Student: The target is a hemerythrin-like domain-containing protein from Streptomyces sp. MP131-18.

Target sequence: MRPVTDQTRLREMDDAAHLVRTGLKRLRAAADVDDVQALADVLRLTHDHHDREAGVLHALAALLGTVWTRLAEIGEEHTDQAADRLMPAVFWIEDEAGDRIDRVRETLAQANGTGSTTSVDWEA

Starting binder sequence: MSEEEEREEERLEAIDEFLRPPRRRFRAFRERTRDMPPEEAEEAEEEFARVMREAAREFMKELRR

A model of the two together, with the target as the first chain:
């Protein structure tokens, strides 16, 4: 059985994780629509390279980065190994998933802005 | 907000600031290793991760609580 202090810390961590999942569920509900602009807005709130630090992806990367720096600080063989394995995840979230979200948002914005992605229809 | 909560927030913000340069370096590293054979790329990533970990350790040492 863990000490009482550890049980309290675990409960607080569980509560924080629940809050995060609840916030994401609300975004998922907001995305349950046919409105393309609303879908683009949900993606923007997830990641926008113009306002990277306000996005949900950045919050996740910062969480992993905090854990990564703590593992490095501990400095034992097994925590060093764990830190090295965690390092790519800290940075790939925004570089890989974020870049793809940006491209989707650009696609959706061009369709709204031009209203002419039907150039194929025009040619046909 | 208590003084303890203020110090915690400042520390988290300092970590956020520290993470900005490593992110740029990681992107450059990925571009540099894109065309390497898989075995060479993995070895380079292990070395890069070690270097980055050592930088993070020095940062946390200076952040000092």

Tutor: All structures and binding outcomes here are computed predictions, and none has been measured.

Student: Determine whether predicted binding rises after mutating the binder's A to L at position 49.

Tutor: No, it stays flat. A49, in the binder's second helix, rests against target D84. Leucine also reaches M87 and P88, but binder R53 stops packing against D84, which may offset the gain. The starting design remains the parent.

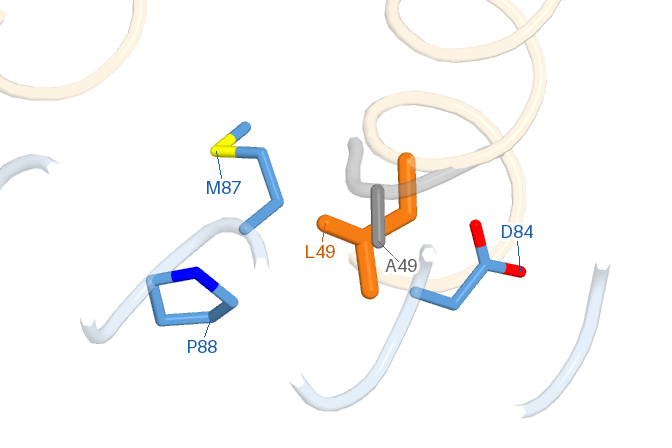
A to L at position 49, with the old side chain gray, the new one orange, and target D84, M87 and P88 blue. These views use one predicted model apiece and draw its polar contacts as dashes; a bond that most other predictions lack is treated as absent in the text.

Student: Can you tell me whether L to F at position 19, R to K at 23 and E to V at 45 improve or worsen predicted binding?

Tutor: They worsen it greatly, and the mutant cannot be placed reliably on the target. In the parent's first helix, L19 lies against target G65 and W68, while R23 contacts F91 and forms a salt bridge with D95. Binder E45 only grazes P88. Phenylalanine may be too bulky at 19, but no mutation is tested separately.

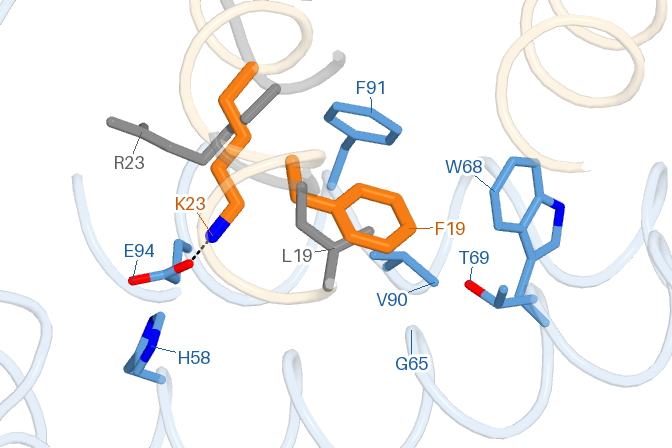
L to F at 19 and R to K at 23, with target residues including G65, W68 and F91.

Student: Is the mutant with P to Q at position 22 predicted to strengthen or weaken binding?

Tutor: It is predicted to strengthen it, and becomes the parent. Both side chains touch target F91, but binder M52 now also meets M87 and F91. Proline lacks the backbone hydrogen that helices use for bonding, so replacing it plausibly lets the first helix settle better.

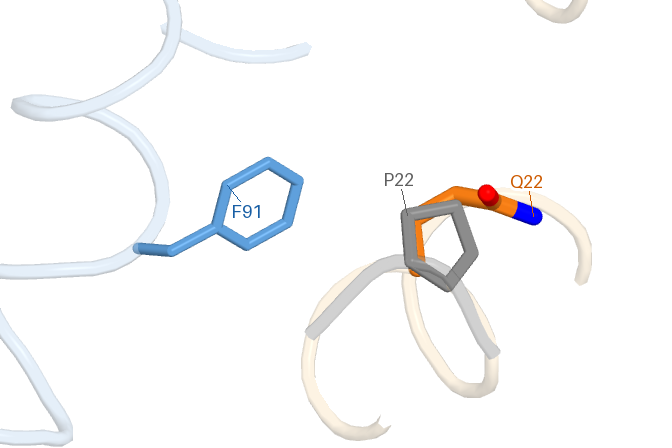
P to Q at 22, beside target F91.

Student: Does predicted binding rise after R to E at position 20 and E to L at 45?

Tutor: Yes, it rises, and both mutations carry forward. R20 pairs with target E53 in a region that also holds the positive R52; glutamate pairs with R52 instead. Leucine gives position 45 a nonpolar contact with target P88, and binder R30 gains a salt bridge to D95. Either mutation could be responsible.

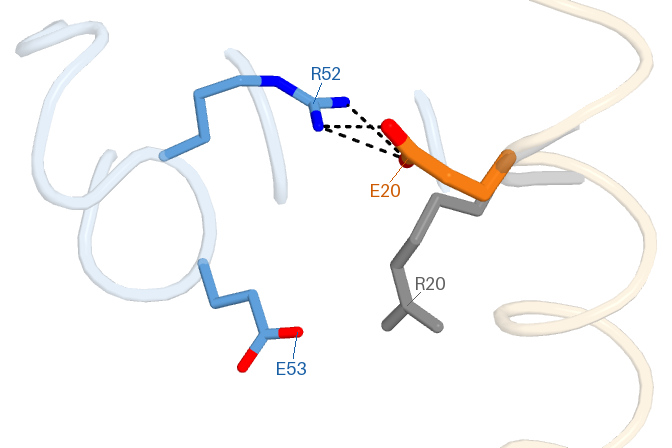
R to E at 20, with target R52 and E53.

Student: Do F to Y at position 18, R to A at 32 and R to K at 50 improve or worsen predicted binding?

Tutor: Neither; it looks neutral, so the parent stays. F18 sits against target W68 and T69, whereas tyrosine only brushes W68, at no evident cost. Position 32 makes no lasting contact, and 50 skims D84 either way.

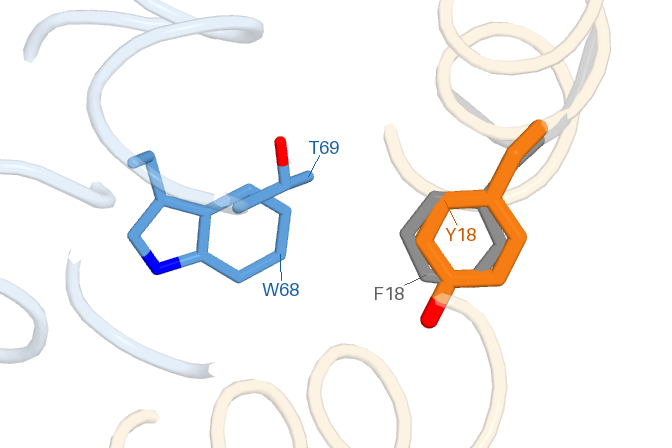
F to Y at 18, with target W68 and T69.

Student: Are R to I at position 11, R to Q at 30 and R to K at 50 predicted to strengthen or weaken binding?

Tutor: They are predicted to strengthen it, and this becomes the parent. Isoleucine removes a positive charge near target R70, probably easing repulsion. At 30, packing on W92 and salt bridges to D95 and E96 give way to a hydrogen bond with E96, hardly an obvious gain. Position 50 still skims D84. The credit belongs to the set.

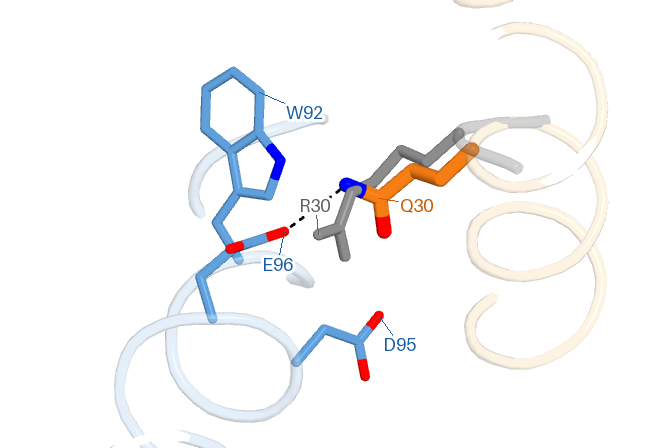
R to Q at 30, with target W92, D95 and E96.

Student: Determine whether predicted binding rises after A to G at position 49 and R to Y at 64.

Tutor: No, it falls. Glycine loosens the contact with target D84 and tends to destabilize helices. Tyrosine packs against and hydrogen-bonds to target R70, but gives up R64's salt bridge with E73. Either loss could matter.

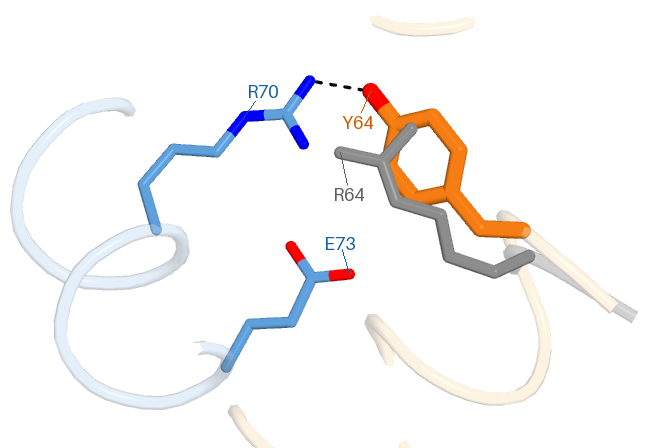
R to Y at 64, with target R70 and E73.

Student: Can you tell me whether F to N at position 18, E to N at 20 and Q to Y at 30 improve or worsen predicted binding?

Tutor: They worsen it. N18 leaves target W68 and T69, N20 reduces the salt bridge with R52 to a hydrogen bond, and Y30 loses the hydrogen bond to E96. Binder I15 and L19 pick up contacts with T69 and F91, respectively, but apparently cannot compensate.

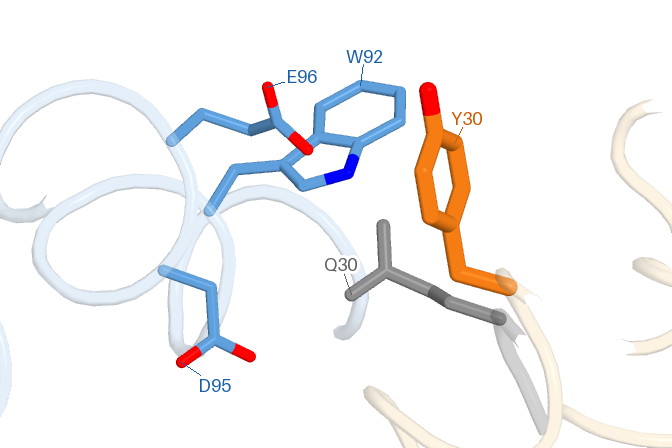
Q to Y at 30, with target W92, D95 and E96.

Student: Is the mutant with R to M at position 23, F to Y at 26 and K to Y at 50 predicted to bind more strongly or more weakly?

Tutor: More weakly, by prediction. Methionine still touches target F91 but cannot form R23's salt bridges with E94 and D95. F26 nestles among M87, P88, F91 and W92, while tyrosine keeps only F91, perhaps because its hydroxyl suits that nonpolar patch poorly. Position 50 remains marginal.

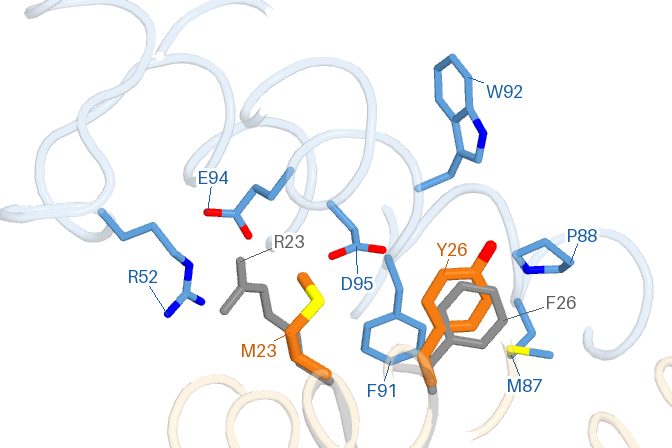
R to M at 23 and F to Y at 26, with target residues including M87, F91, W92 and D95.

Student: Does predicted binding rise after L to Y at position 19, R to N at 27 and R to Y at 64?

Tutor: No, it falls steeply. Tyrosine at 19 leaves target G65 and W68 for H58, V90 and F91, and hydrogen-bonds to E94. Meanwhile, the salt bridges from 27 to D95 and from 64 to E73 disappear. Both mutants with a ring at 19 fare poorly, hinting at limited room, though each carries other mutations.

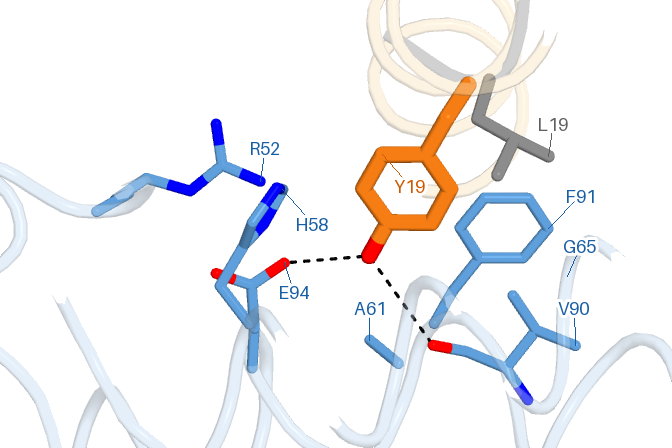
L to Y at 19, with target residues including H58, G65, F91 and E94.

Student: Do I to M at position 15 and R to E at 53 improve or worsen predicted binding?

Tutor: They worsen it greatly, leaving no dependable model of the complex. In the parent, I15 touches target T66, while R53 lies against A72 and forms salt bridges with D80 and D84. Glutamate would face those acids with a like charge, making it the likelier cause.

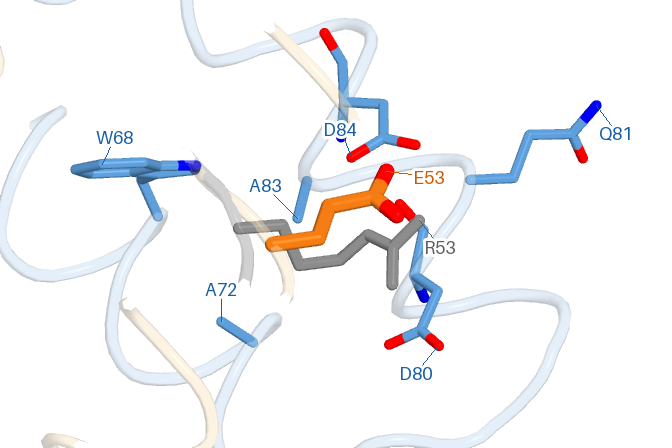
R to E at 53, laid onto the parent's pose, with target residues including A72, D80 and D84.

Student: Are F to M at position 18 and L to S at 19 predicted to strengthen or weaken binding?

Tutor: They are predicted to weaken it. Both parent residues lean on target W68. Methionine makes no stable contact, and little serine merely grazes F91. Binder Q22 moves against W68 and I15 shifts from T66 to T69, but this seems a poor substitute for the lost nonpolar packing.

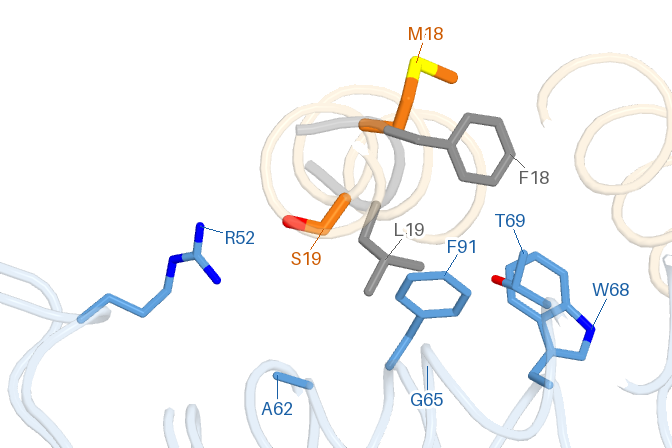
F to M at 18 and L to S at 19, with target residues including G65, W68, T69 and F91.

Student: Determine whether predicted binding rises after A to N at position 56 and M to Y at 60.

Tutor: No, it falls sharply. A56 fits against target W68 and T69; asparagine trades W68 for A72. Tyrosine keeps methionine's contacts with T69 and E73 and adds a hydrogen bond to R70. Yet binder R53 loses its packing on A72, and R64 its packing on E73, suggesting that the larger residues crowd the second helix.

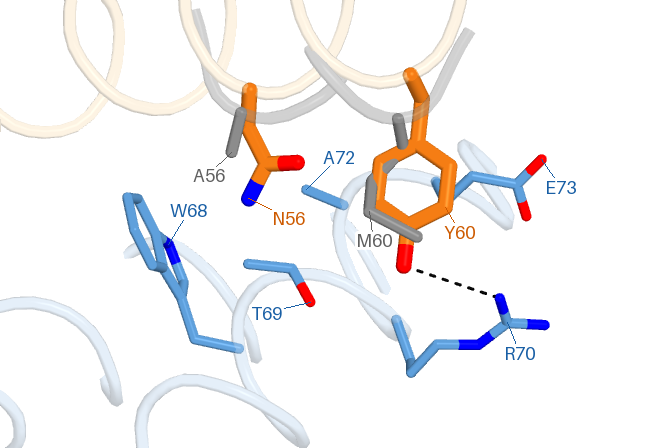
A to N at 56 and M to Y at 60, with target W68, T69, R70, A72 and E73.

Student: Can you tell me whether R to E at position 23, R to N at 53 and M to T at 60 improve or worsen predicted binding?

Tutor: They worsen it greatly. E23 puts negative charge beside target D95, where arginine forms a salt bridge. N53 hydrogen-bonds to W68 and D84 but loses the charge pairing with D80 and D84. Binder E20 also parts from R52, while T60 keeps methionine's partners. Lost charge complementarity is the likely explanation.

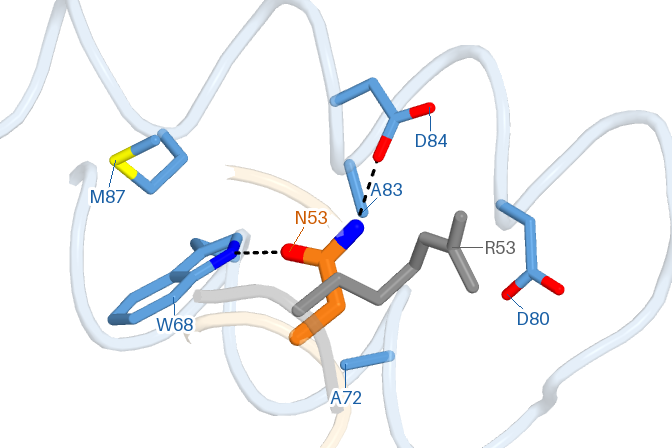
R to N at 53, with target residues including W68, D80, A83 and D84.

Student: Is the mutant with F to D at position 18 and M to L at 60 predicted to strengthen or weaken binding?

Tutor: It is predicted to weaken it. Aspartate lets go of target W68 and T69, while leucine retains T69 and E73. As with asparagine and methionine at 18, binder I15 gains T69 and A56 loses it. An aromatic ring at 18 may help maintain the fit, although that position never changes alone.

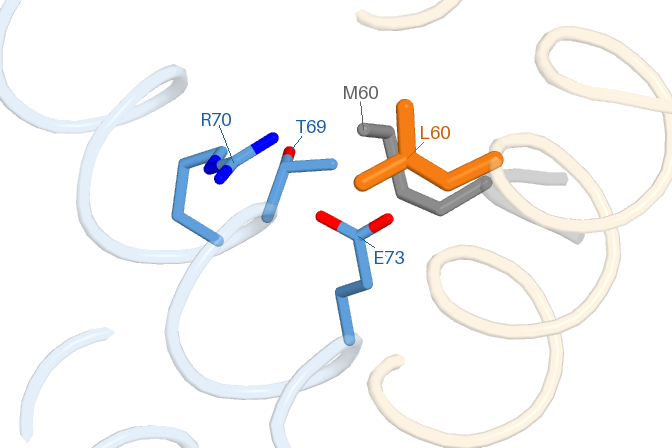
M to L at 60, with target T69, R70 and E73.

Student: Does predicted binding rise after R to E at position 53 alone?

Tutor: No, it falls drastically, again without a reliable placement on the target. This mutation therefore suffices without any change at 15. Replacing attraction to target D80 and D84 with repulsion is the natural inference.

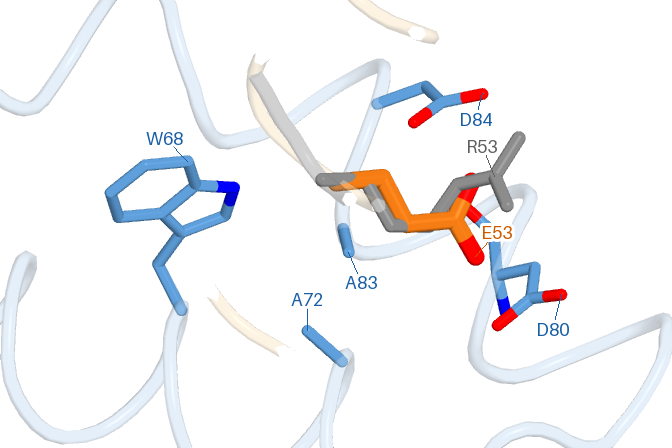
R to E at 53, overlaid on the parent's pose, with target W68, A72, D80, A83 and D84.

Student: Do L to F at position 45, F to A at 48 and M to F at 60 improve or worsen predicted binding?

Tutor: They worsen it. F45 extends from target P88 to D84 and M87, and F60 adds R70, but shrinking 48 removes its contact with M87. Binder F26 also loses W92, A56 loses W68, and Q30 its bond to E96, so the fit seems disturbed more widely.

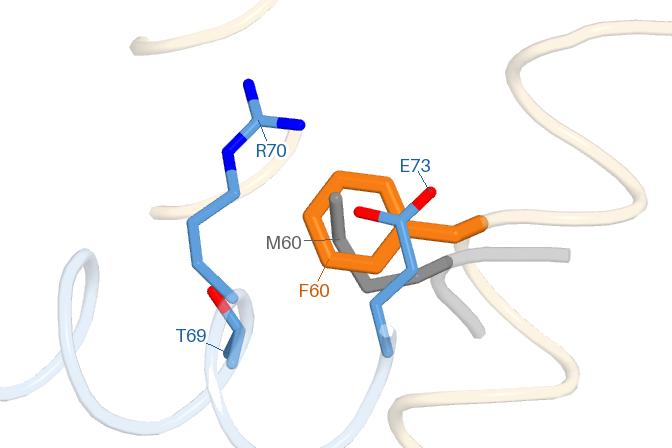
M to F at 60, with target T69, R70 and E73.

Student: Is M to F at position 60 alone predicted to strengthen or weaken binding?

Tutor: It is predicted to weaken it. Phenylalanine keeps target T69 and E73 and adds R70, so the contacts don't explain the decline. Methionine's long, flexible chain may simply fit better than the alternatives tried.

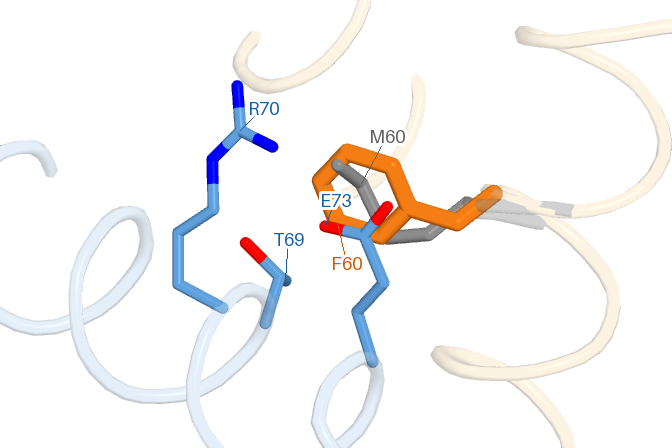
The lone M to F mutation at 60, beside target T69, R70 and E73.

Student: Determine whether predicted binding rises after Q to L at position 22, L to M at 45 and R to K at 64.

Tutor: No, it stays flat, and the parent is kept. L22 adds target W68 to F91, M45 still meets P88, and K64 preserves the salt bridge with E73. Binder F18 loses W68 and Q30 its bond to E96, without apparent net cost.

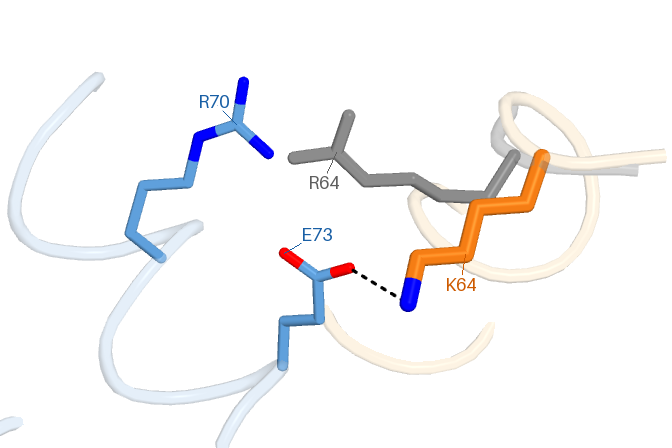
R to K at 64, with target R70 and E73.

Student: Which design is best overall?

Tutor: The current parent, predicted to bind far better than the start, with a confidently modelled interface. It carries R to I at 11, R to E at 20, P to Q at 22, R to Q at 30, E to L at 45 and R to K at 50.

Final sequence: MSEEEEREEEILEAIDEFLEPQRRRFRAFQERTRDMPPEEAEEALEEFAKVMREAAREFMKELRR

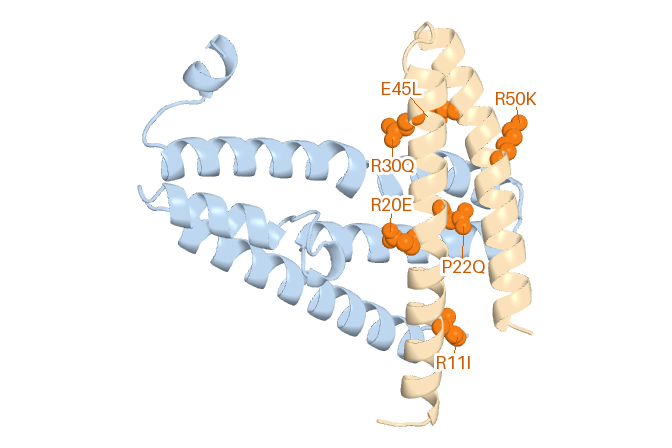
The final complex, with the target pale blue, the binder pale orange, and side chains that differ from the start as orange spheres.

Student: What does this target want from a binder?

Tutor: The predictions favor nonpolar packing flanked by matched charges. Binder F18, L19, M52 and a small A56 gather around target W68. F26, L45, F48 and M52 cover the patch formed by M87, P88, F91 and W92, while M60 suits T69 and E73.

For charge, they favor arginine at 53 facing target D80 and D84, arginines at 23 and 27 facing the acids around D95, arginine or lysine at 64 facing E73, and glutamate at 20 facing R52.

The clearest things to avoid, from single mutations, are glutamate at 53, proline at 22 and phenylalanine at 60. Combined mutations also argue, less firmly, against an acid at 23, arginine at 11, nonaromatic residues at 18, rings or serine at 19, tyrosine at 26 and extra bulk at 56.